The surface this binder covered was a largely helical stretch of bacterial serine acetyltransferase, the enzyme that begins the conversion of serine to cysteine. Much of it was greasy, made of leucines and phenylalanines, with positively charged side chains along one edge.

The target sequence was: MKKHLVGRSISLARKLFLKRVPLLPKLLWTFNRIVFACDVSLMADIDRSVDFYHNALGVVVSRGTVIGANCSVYQNVTFGGRKHRTRGNGHPIVGKNVVIYPGAVVLGPISIGDNSTIGANAVVIDDVPEGMTVAGIPARVLVPKSPEGGGR

The starting design, a 63-residue minibinder, was: DEDFSEDDKLLAAELYDFFDQLEEYIDDNGYFSPIAYEFAQALREQFDEYFGDLDEDDLEELR

Predicted structure:
Amino acid sequence: MKKHLVGRSISLARKLFLKRVPLLPKLLWTFNRIVFACDVSLMADIDRSVDFYHNALGVVVSRGTVIGANCSVYQNVTFGGRKHRTRGNGHPIVGKNVVIYPGAVVLGPISIGDNSTIGANAVVIDDVPEGMTVAGIPARVLVPKSPEGGGR
Amino acid sequence: DEDFSEDDKLLAAELYDFFDQLEEYIDDNGYFSPIAYEFAQALREQFDEYFGDLDEDDLEELR
């Protein structure tokens, strides 16, 4: 299966940046901004398996952000820095197999657990436990329906 | 020095393939900006400046 064009661009720009190739990483970063309308820092550590929907349209990934394998990142998602009361300044660390739906904003030195889901337009400023779905502003864990609890 | 490691050659081959994919995308999806095509050309020129000592036939075999 061919990788998305933008994902290849981001991965190659990062590899070139780490190898200290002059000019070309900055040109690819600029190209991504002009052609795909995304701003993915060369200093973000993004696994090459990450799937950016709609060619990362409107996606911003700050320096220091980490995104693990097999994540799905939809359009207009922001990963940004934030000062944390007890952890200082920092950027998100996203685990594996996470789905981040359109318009979500993920801020600060927080951990997004493996296999979690971030709902559309959620504002995530606290850790997300592994396997959980969060939504809302500010984002909160959604409680799954219980089979014993029966219909509502 | 411009000696290229095996990893550098593989990276160059990946870039070579990526530029072909990029041009196909622009052609297939309609040319949405002359600036985008000119920028793709600038990327190839910078690739050639840095990796130009590599044999194109060898890069084709790696892609």
């Amino acid at each position: 299966m061919k990788k998305h064009l933008v994902g290849r661009s981001i991965s190659l720009a990062r590899k070139l940046f780490l190898k200290r190739v002059p000019l070309l990483p900055k040109l690819l970063w600029t190209f991504n901004r002009i052609v795909f309308a995304c701003d993915v820092s060369l200093m973000a550590d993004i696994d090459r398996s990450v799937d950016f929907y709609h060619n990362a349209l409107g996606v911003v990934v700050s320096r220091g952000t980490v995104i693990g394998a097999n994540c799905s990142v939809y359009q207009n998602v922001t990963f940004g820095g934030r000062k944390h009361r007890t952890r200082g300044n920092g950027h998100p660390i996203v685990g594996k197999n996470v789905v981040i739906y359109p318009g979500a904003v993920v801020l600060g030195p927080i951990s997004i657990g493996d296999n979690s889901t971030i709902g559309a337009n959620a504002v995530v400023i606290d850790d997300v436990p592994e396997g959980m779905t969060v939504a809302g502003i500010p984002a909160r864990v959604l409680v799954p329906k219980s089979p014993e609890g029966g219909g509502r | 020095d411009e000696d290229f490691s095996e990893d550098d050659k593989l990276l160059a081959a990946e870039l070579y393939d990526f530029f072909d994919q990029l041009e196909e995308y622009i052609d297939d999806n309609g040319y949405f900006s002359p600036i985008a095509y000119e920028f793709a050309q600038a990327l190839r020129e910078q690739f050639d400046e840095y990796f130009g000592d590599l044999d194109e036939d060898d890069l084709e075999e790696l892609r």

Every structure here, and every change in binding, was computed by a model rather than measured. At the outset, the binder's first helix offered acidic side chains to the target's R8, K15 and K19 and hydrophobic ones to its L5, L12 and L16. The second helix lay along the target from V21 to I34.

It was through F18→M, F39→W and Y50→L that the binder was first modified, and its predicted affinity held about steady. In helix 1, M18 traded the target's L5 for L28. In helix 2, W39 lost the target's F31, and L50 exchanged the target's P22 for L24. All three remained hydrophobic, and the gains and losses may have cancelled. The starting design stayed the running best.

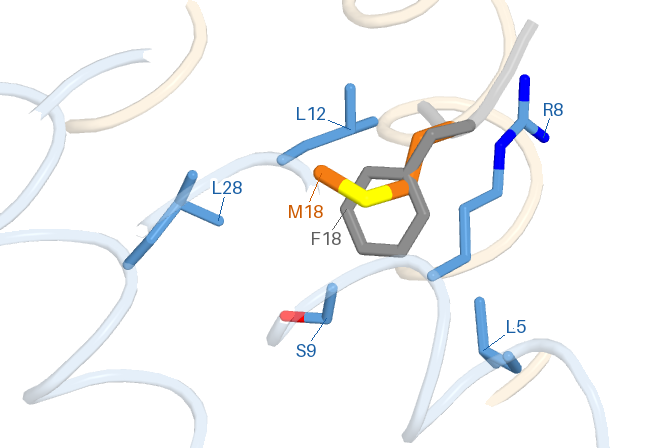
F18→M beside the target's L5, R8, S9, L12 and L28, with the old side chain gray, the new one orange and target residues blue. Each close-up shows one of several predicted models, with close polar atoms joined by dashes; some don't hold up in repeat predictions, and the text doesn't count them.

From what the model said, S5→D likely had little effect on binding. The serine, in the loop before helix 1, had no lasting contact with the target. The aspartate had a suitable charge for the target's K19 but only grazed it, and it was not kept.

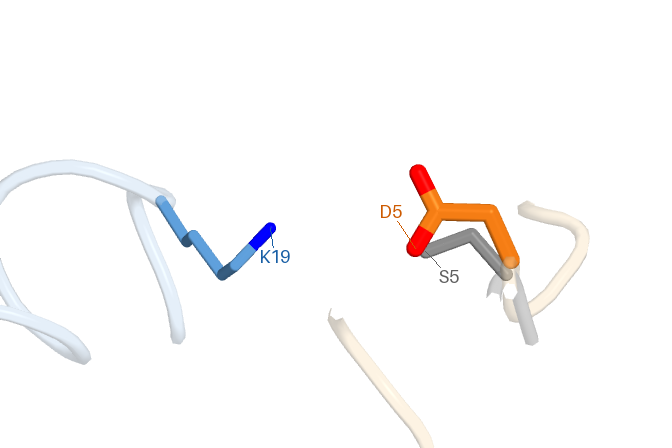
S5→D and the target's K19.

For G30→P, the computation gave tighter binding. Neither residue, in the loop between helices 1 and 2, held on to the target, but the binder's I26 and A40 now packed against the target's F31. Proline restricts a backbone that glycine leaves flexible, so it may have helped position the flanking helices. This variant became the running best.

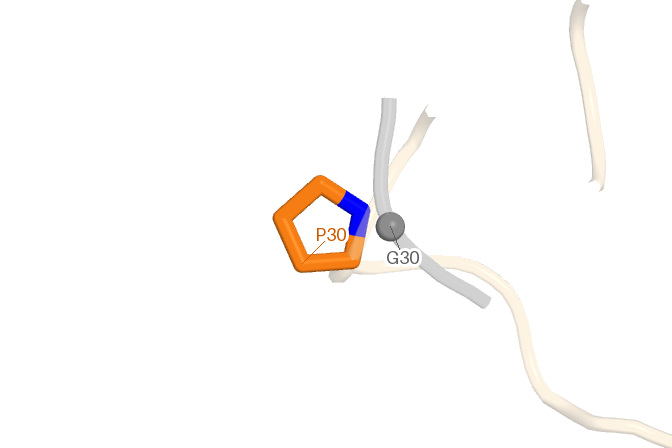
G30→P, with no target residue near enough to draw.

The model marked L43→F as affinity-reducing. The leucine in helix 2 had rested against the target's L27, L28 and F31. The ring kept L28 and reached L24 but let go of the other two, and the binder's I26 also left the target's F31. In this setting the bulkier side chain seemed to shift the packing, and the leucine stayed.

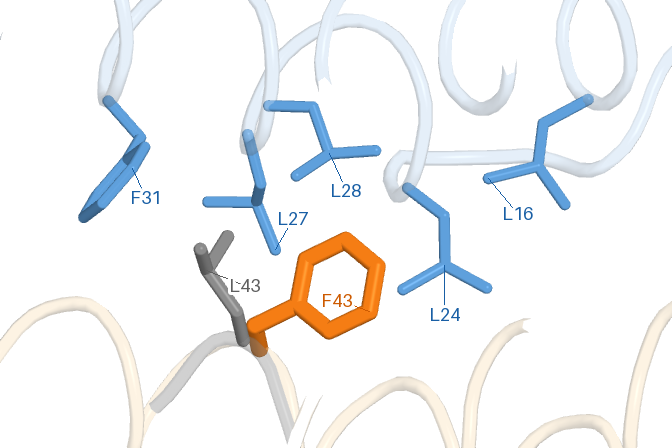
L43→F among the target's L16, L24, L27, L28 and F31.

The D17→Q and F39→Q substitutions together compromised predicted affinity. In helix 1, D17 had formed a salt bridge with the target's R8, which the neutral glutamine only brushed. In helix 2, F39 had covered the target's T30 and F31, and Q39 retained just F31. Either the lost charge or the lost aromatic surface could have been responsible, and both substitutions were dropped.

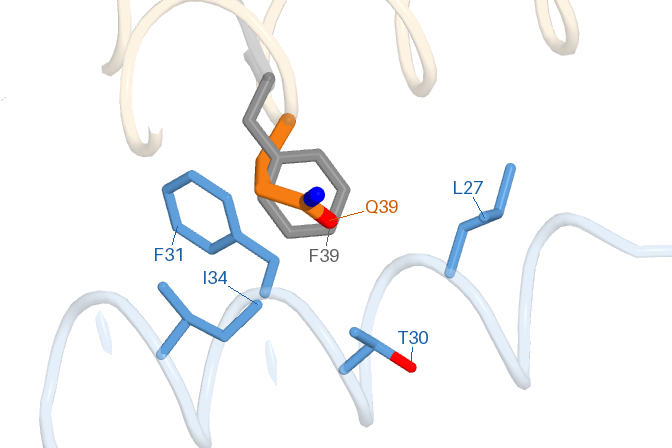
F39→Q with the target's L27, T30, F31 and I34.

With L15→M in helix 1, modelled affinity fell. Methionine met the target's L12 and L16 just as leucine had, so its own contacts did not explain the result. Elsewhere, a backbone hydrogen bond between the binder's E14 and the target's R8 disappeared, as did the binder's I26 contact with the target's F31. Perhaps the branched, less flexible leucine seated the helix better. It was retained.

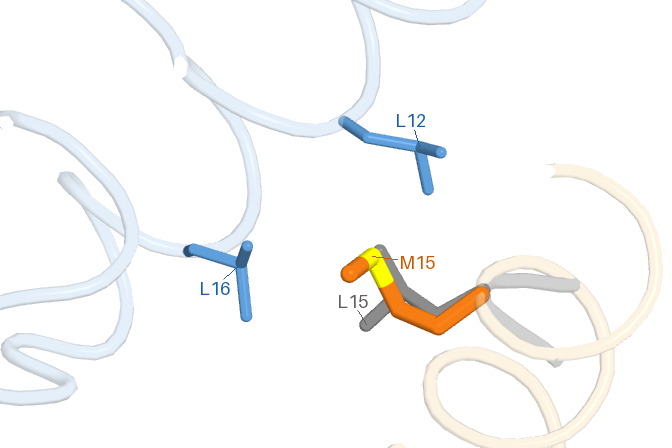
L15→M against the target's L12 and L16.

According to the model, L15→F, Q21→T and L22→E likely diminished binding greatly. These helix 1 positions had covered the target's L5, L12, L16 and F31, with the binder's Q21 also hydrogen-bonding to the target's R8. Afterwards the binder could not be placed with confidence. A charge facing greasy residues was one plausible cause, though the bulkier ring or the shorter threonine could also have mattered. None was kept.

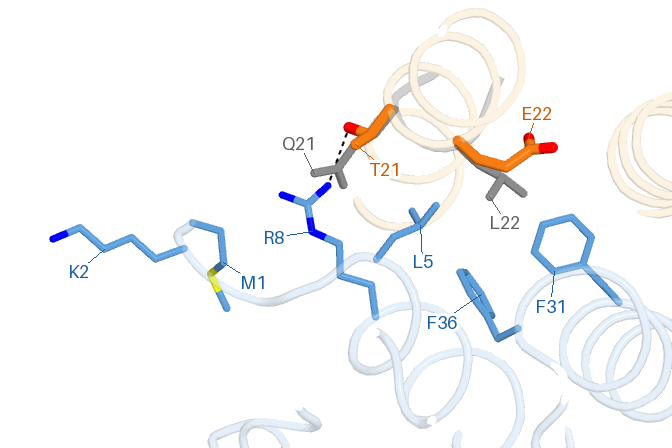
Q21→T and L22→E near the target's L5, R8, F31 and F36.

For S5→D combined with F19→I, computed binding was tighter. This time the binder's D5 formed a salt bridge with the target's K19. In helix 1, the binder's F19 had only skimmed the target's L24 and L28, and isoleucine made no stable contact. Around it, the binder's L15 moved from the target's L16 to L24, and the binder's F18 reached the target's L28. Removing the ring may have let the helix resettle. Since S5→D alone had been neutral on the starting design and F19→I was never tried alone, the credit stayed with the pair, which entered the running best.

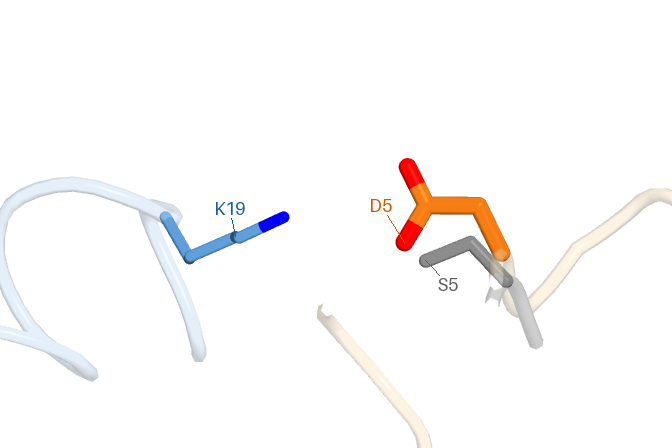
S5→D next to the target's K19.

The verdict on L11→R was a large loss of predicted affinity. This leucine in helix 1 had packed against the target's L16 and K15. Arginine lost L16 and brought its positive charge close to that of K15, while the binder's L15 came away from the target's L12. A lysine offers a greasy stem to a leucine, but its tip would be expected to repel an arginine. The leucine stayed.

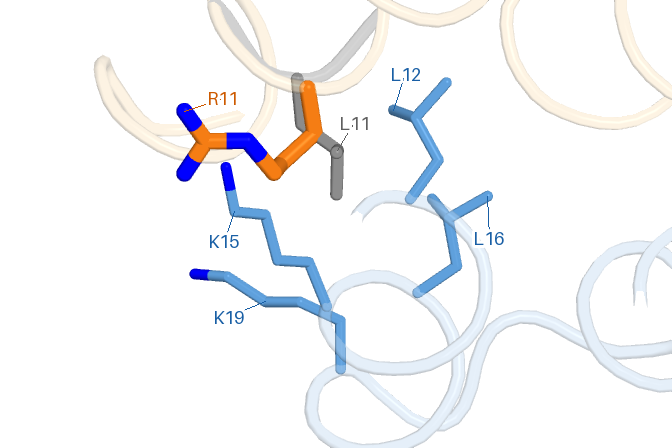
L11→R with the target's L12, K15, L16 and K19.

The helix 2 substitutions Q46→E and F47→Y lowered modelled affinity. Glutamate lay against the target's L23, L24 and L27 as glutamine had, and tyrosine, like phenylalanine, hardly reached the target's L24. The binder's A42 did lose the target's L27. The contacts explained little, although a charge or a hydroxyl beside leucines may be costly to strip of water. Neither was carried forward.

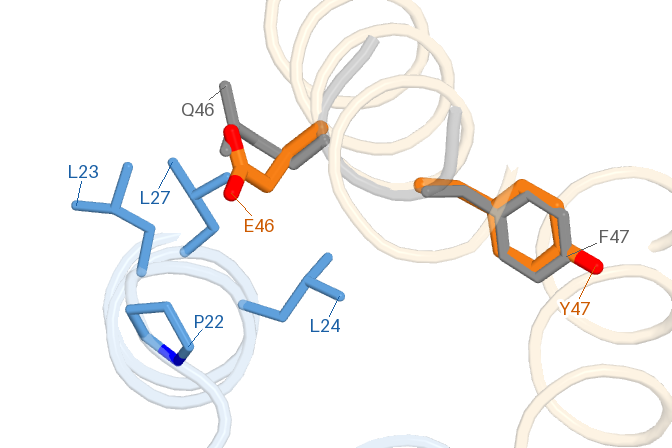
Q46→E and F47→Y beside the target's P22, L23, L24 and L27.

When the binder was modified through Q21→E, F32→L and F51→K, its expected affinity dropped. In helix 1, E21 turned the hydrogen bond with the target's R8 into a salt bridge, and in the loop, L32 kept the contact with the target's V35. In helix 2, however, K51 gave up the phenylalanine's hold on the target's L16, which the binder's Y50 took up while leaving the target's P22. The new salt bridge apparently could not offset the other changes, and the variant was set aside.

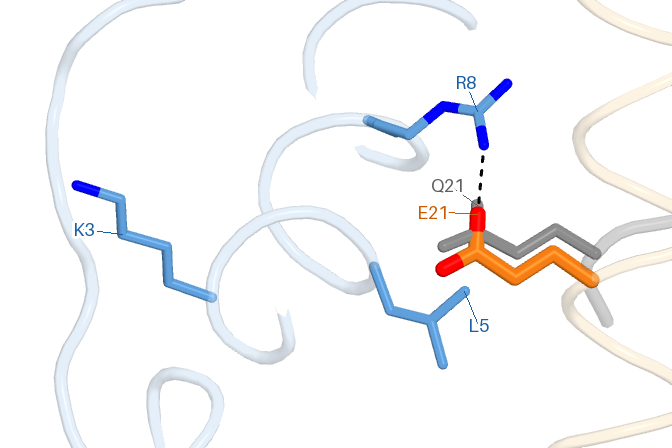
Q21→E with the target's K3, L5 and R8.

By the model's account, L22→P likely weakened binding drastically. The leucine had packed against the target's F31, and with proline no reliable pose emerged. Proline lacks the backbone NH that a helix needs, so it probably distorted helix 1 as well as removing a hydrophobic contact. It was discarded.

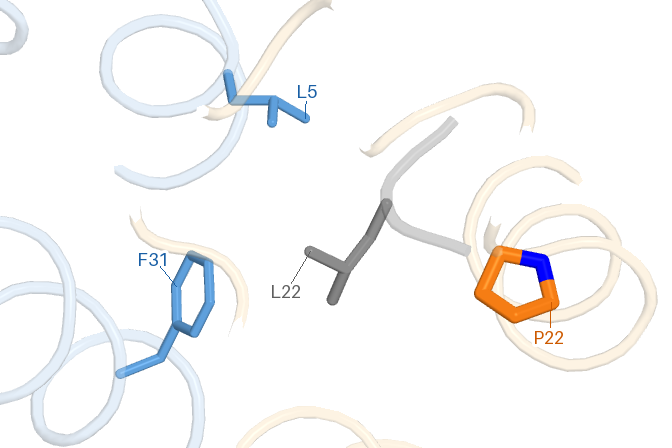
L22→P, overlaid on the earlier design's pose, with the target's L5 and F31.

For F18→L with L43→F, the calculation returned weaker binding. In helix 1, F18 had spanned the target's L5, R8, S9, L12 and L28, and the smaller leucine no longer reached L5 or R8. In helix 2, F43 again swapped the target's L27 for L24, and the binder's F39 lost the target's F31. Either substitution might have loosened the packing, and the running best was unchanged.

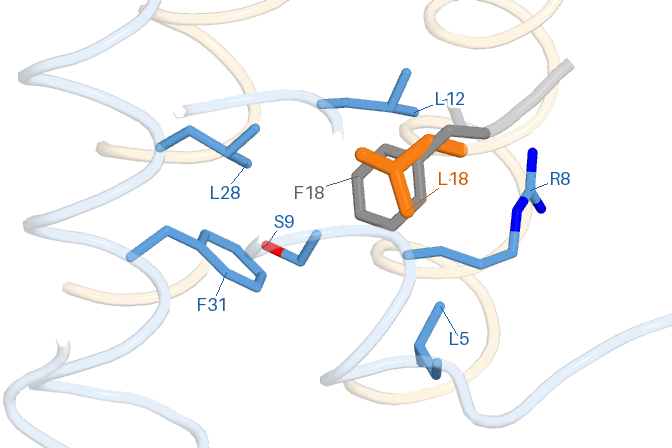
F18→L among the target's L5, R8, S9, L12, L28 and F31.

The model classed D7→T, Q21→M and L43→F together as affinity-enhancing. Early in helix 1, D7 had only just reached the target's K19, whereas threonine hydrogen-bonded to it. Further along, M21 gave up glutamine's hydrogen bond to the target's R8 and packed against both R8 and L5. This time F43 kept the target's L27 and L28 and added F31, which the binder's F18 also reached. The ring's value therefore seemed to depend on its surroundings, though no single substitution could claim the gain. All three joined the running best.

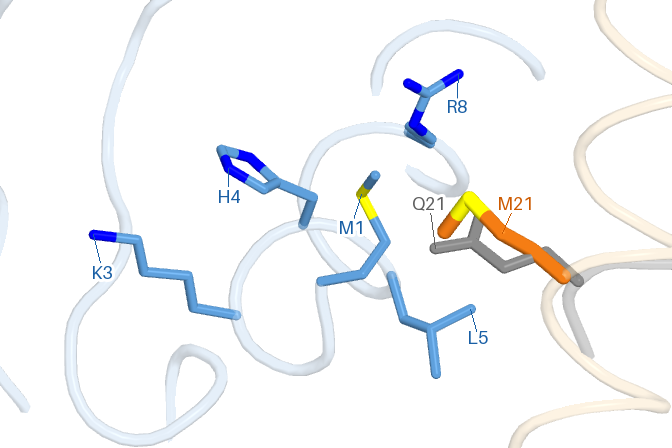
Q21→M near the target's H4, L5 and R8.

The S33→A substitution left predicted affinity about where it was. The loop serine had rested on the target's V35, and alanine made only a glancing contact. That peripheral interaction appeared to matter little, and the serine remained.

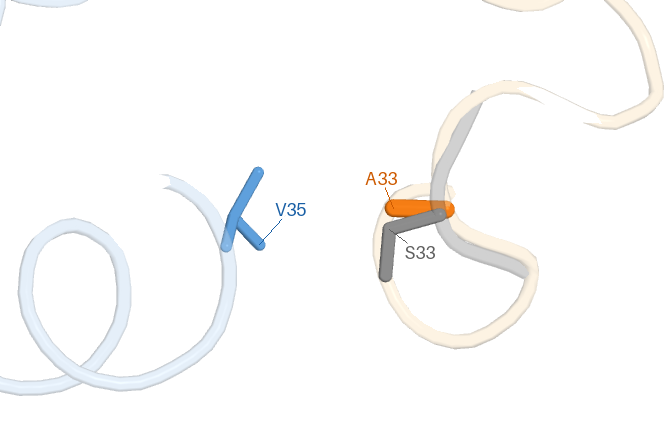
S33→A and the target's V35.

With E38→I in helix 2 and E61→K in helix 3, computed affinity held roughly level. Neither position engaged the target before or after, which probably explained why removing one charge and reversing another did so little. They were not adopted.

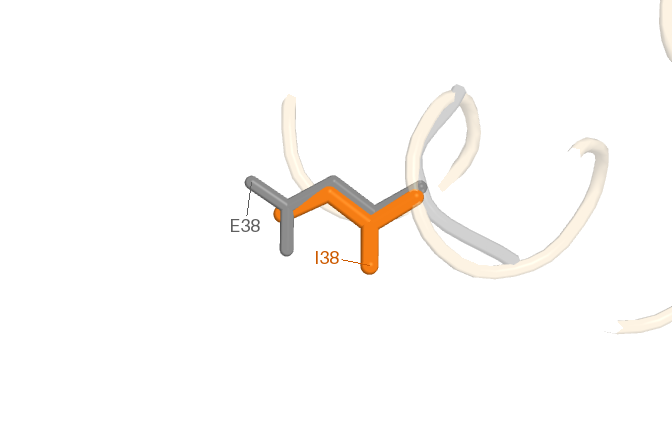
E38→I, with no target residue within drawing range.

From what the model said, L11→Q, E14→L and M21→I likely cut binding severely. In helix 1, L11 had packed on the target's K15, L16 and K19, E14 had paired with the target's K15, and M21 had covered the target's L5 and R8. The variant had no dependable placement. It made a greasy contact polar, made a charged contact greasy and shortened the reach at position 21, and any of these might have contributed. None was retained.

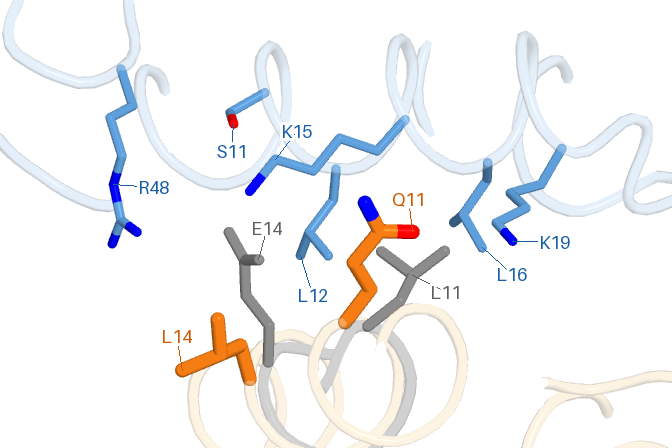
L11→Q and E14→L, overlaid on the earlier design's pose, with the target's L12, K15, L16, K19 and R48.

For F43→A, computed binding was far weaker. The ring in helix 2 had filled the space against the target's L27, L28 and F31, while alanine scarcely reached the target's L24 and L27. It most likely left a hollow in the hydrophobic heart of the interface, and the phenylalanine stayed.

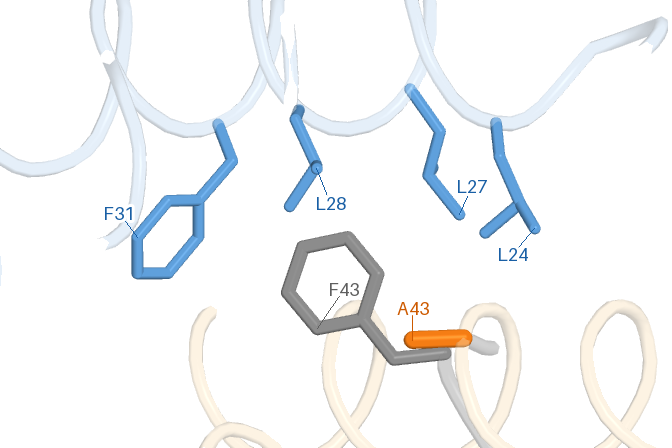
F43→A facing the target's L24, L27, L28 and F31.

The best design overall thus carried S5→D, D7→T, F19→I, Q21→M, G30→P and L43→F. It was predicted to bind far better than the starting design, with a confidently modelled interface.

Its sequence was: DEDFDETDKLLAAELYDFIDMLEEYIDDNPYFSPIAYEFAQAFREQFDEYFGDLDEDDLEELR

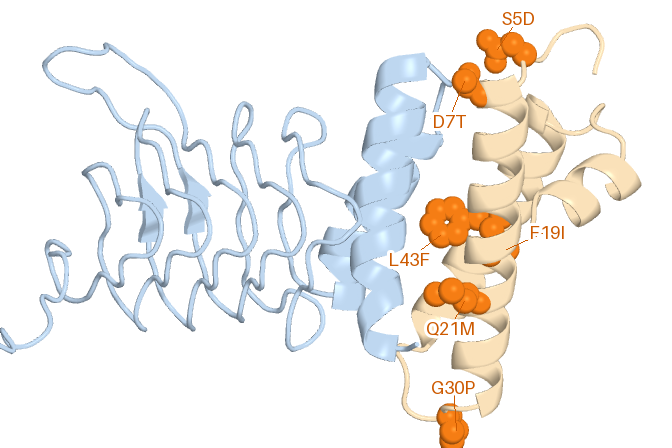
The whole final complex, with the target pale blue, the binder pale orange and the side chains that differ from the start as orange spheres.

So what did this target want? The predictions favored a continuous hydrophobic face over its L5, L12, L16, L24, L27, L28 and F31. The binder supplied this with leucines at 11, 15 and 22 and phenylalanines at 18, 39 and 43, extended by M21, Y50 and F51. Position 43 needed bulk, though whether phenylalanine beat leucine depended on the other substitutions present.

Along the charged edge, the predictions favored acids or hydrogen-bonding groups: the binder's D5, T7 and D8 for the target's K19, its E14 for the target's K15, and its D17 for the target's R8. They also favored proline at position 30 in the binder's loop, while positions 33, 38 and 61 appeared tolerant. They argued against a positive charge at 11, methionine at 15, proline within helix 1 at 22 and a small side chain at 43. Less certainly, because those substitutions came in groups, they also argued against polar or charged replacements on the hydrophobic face.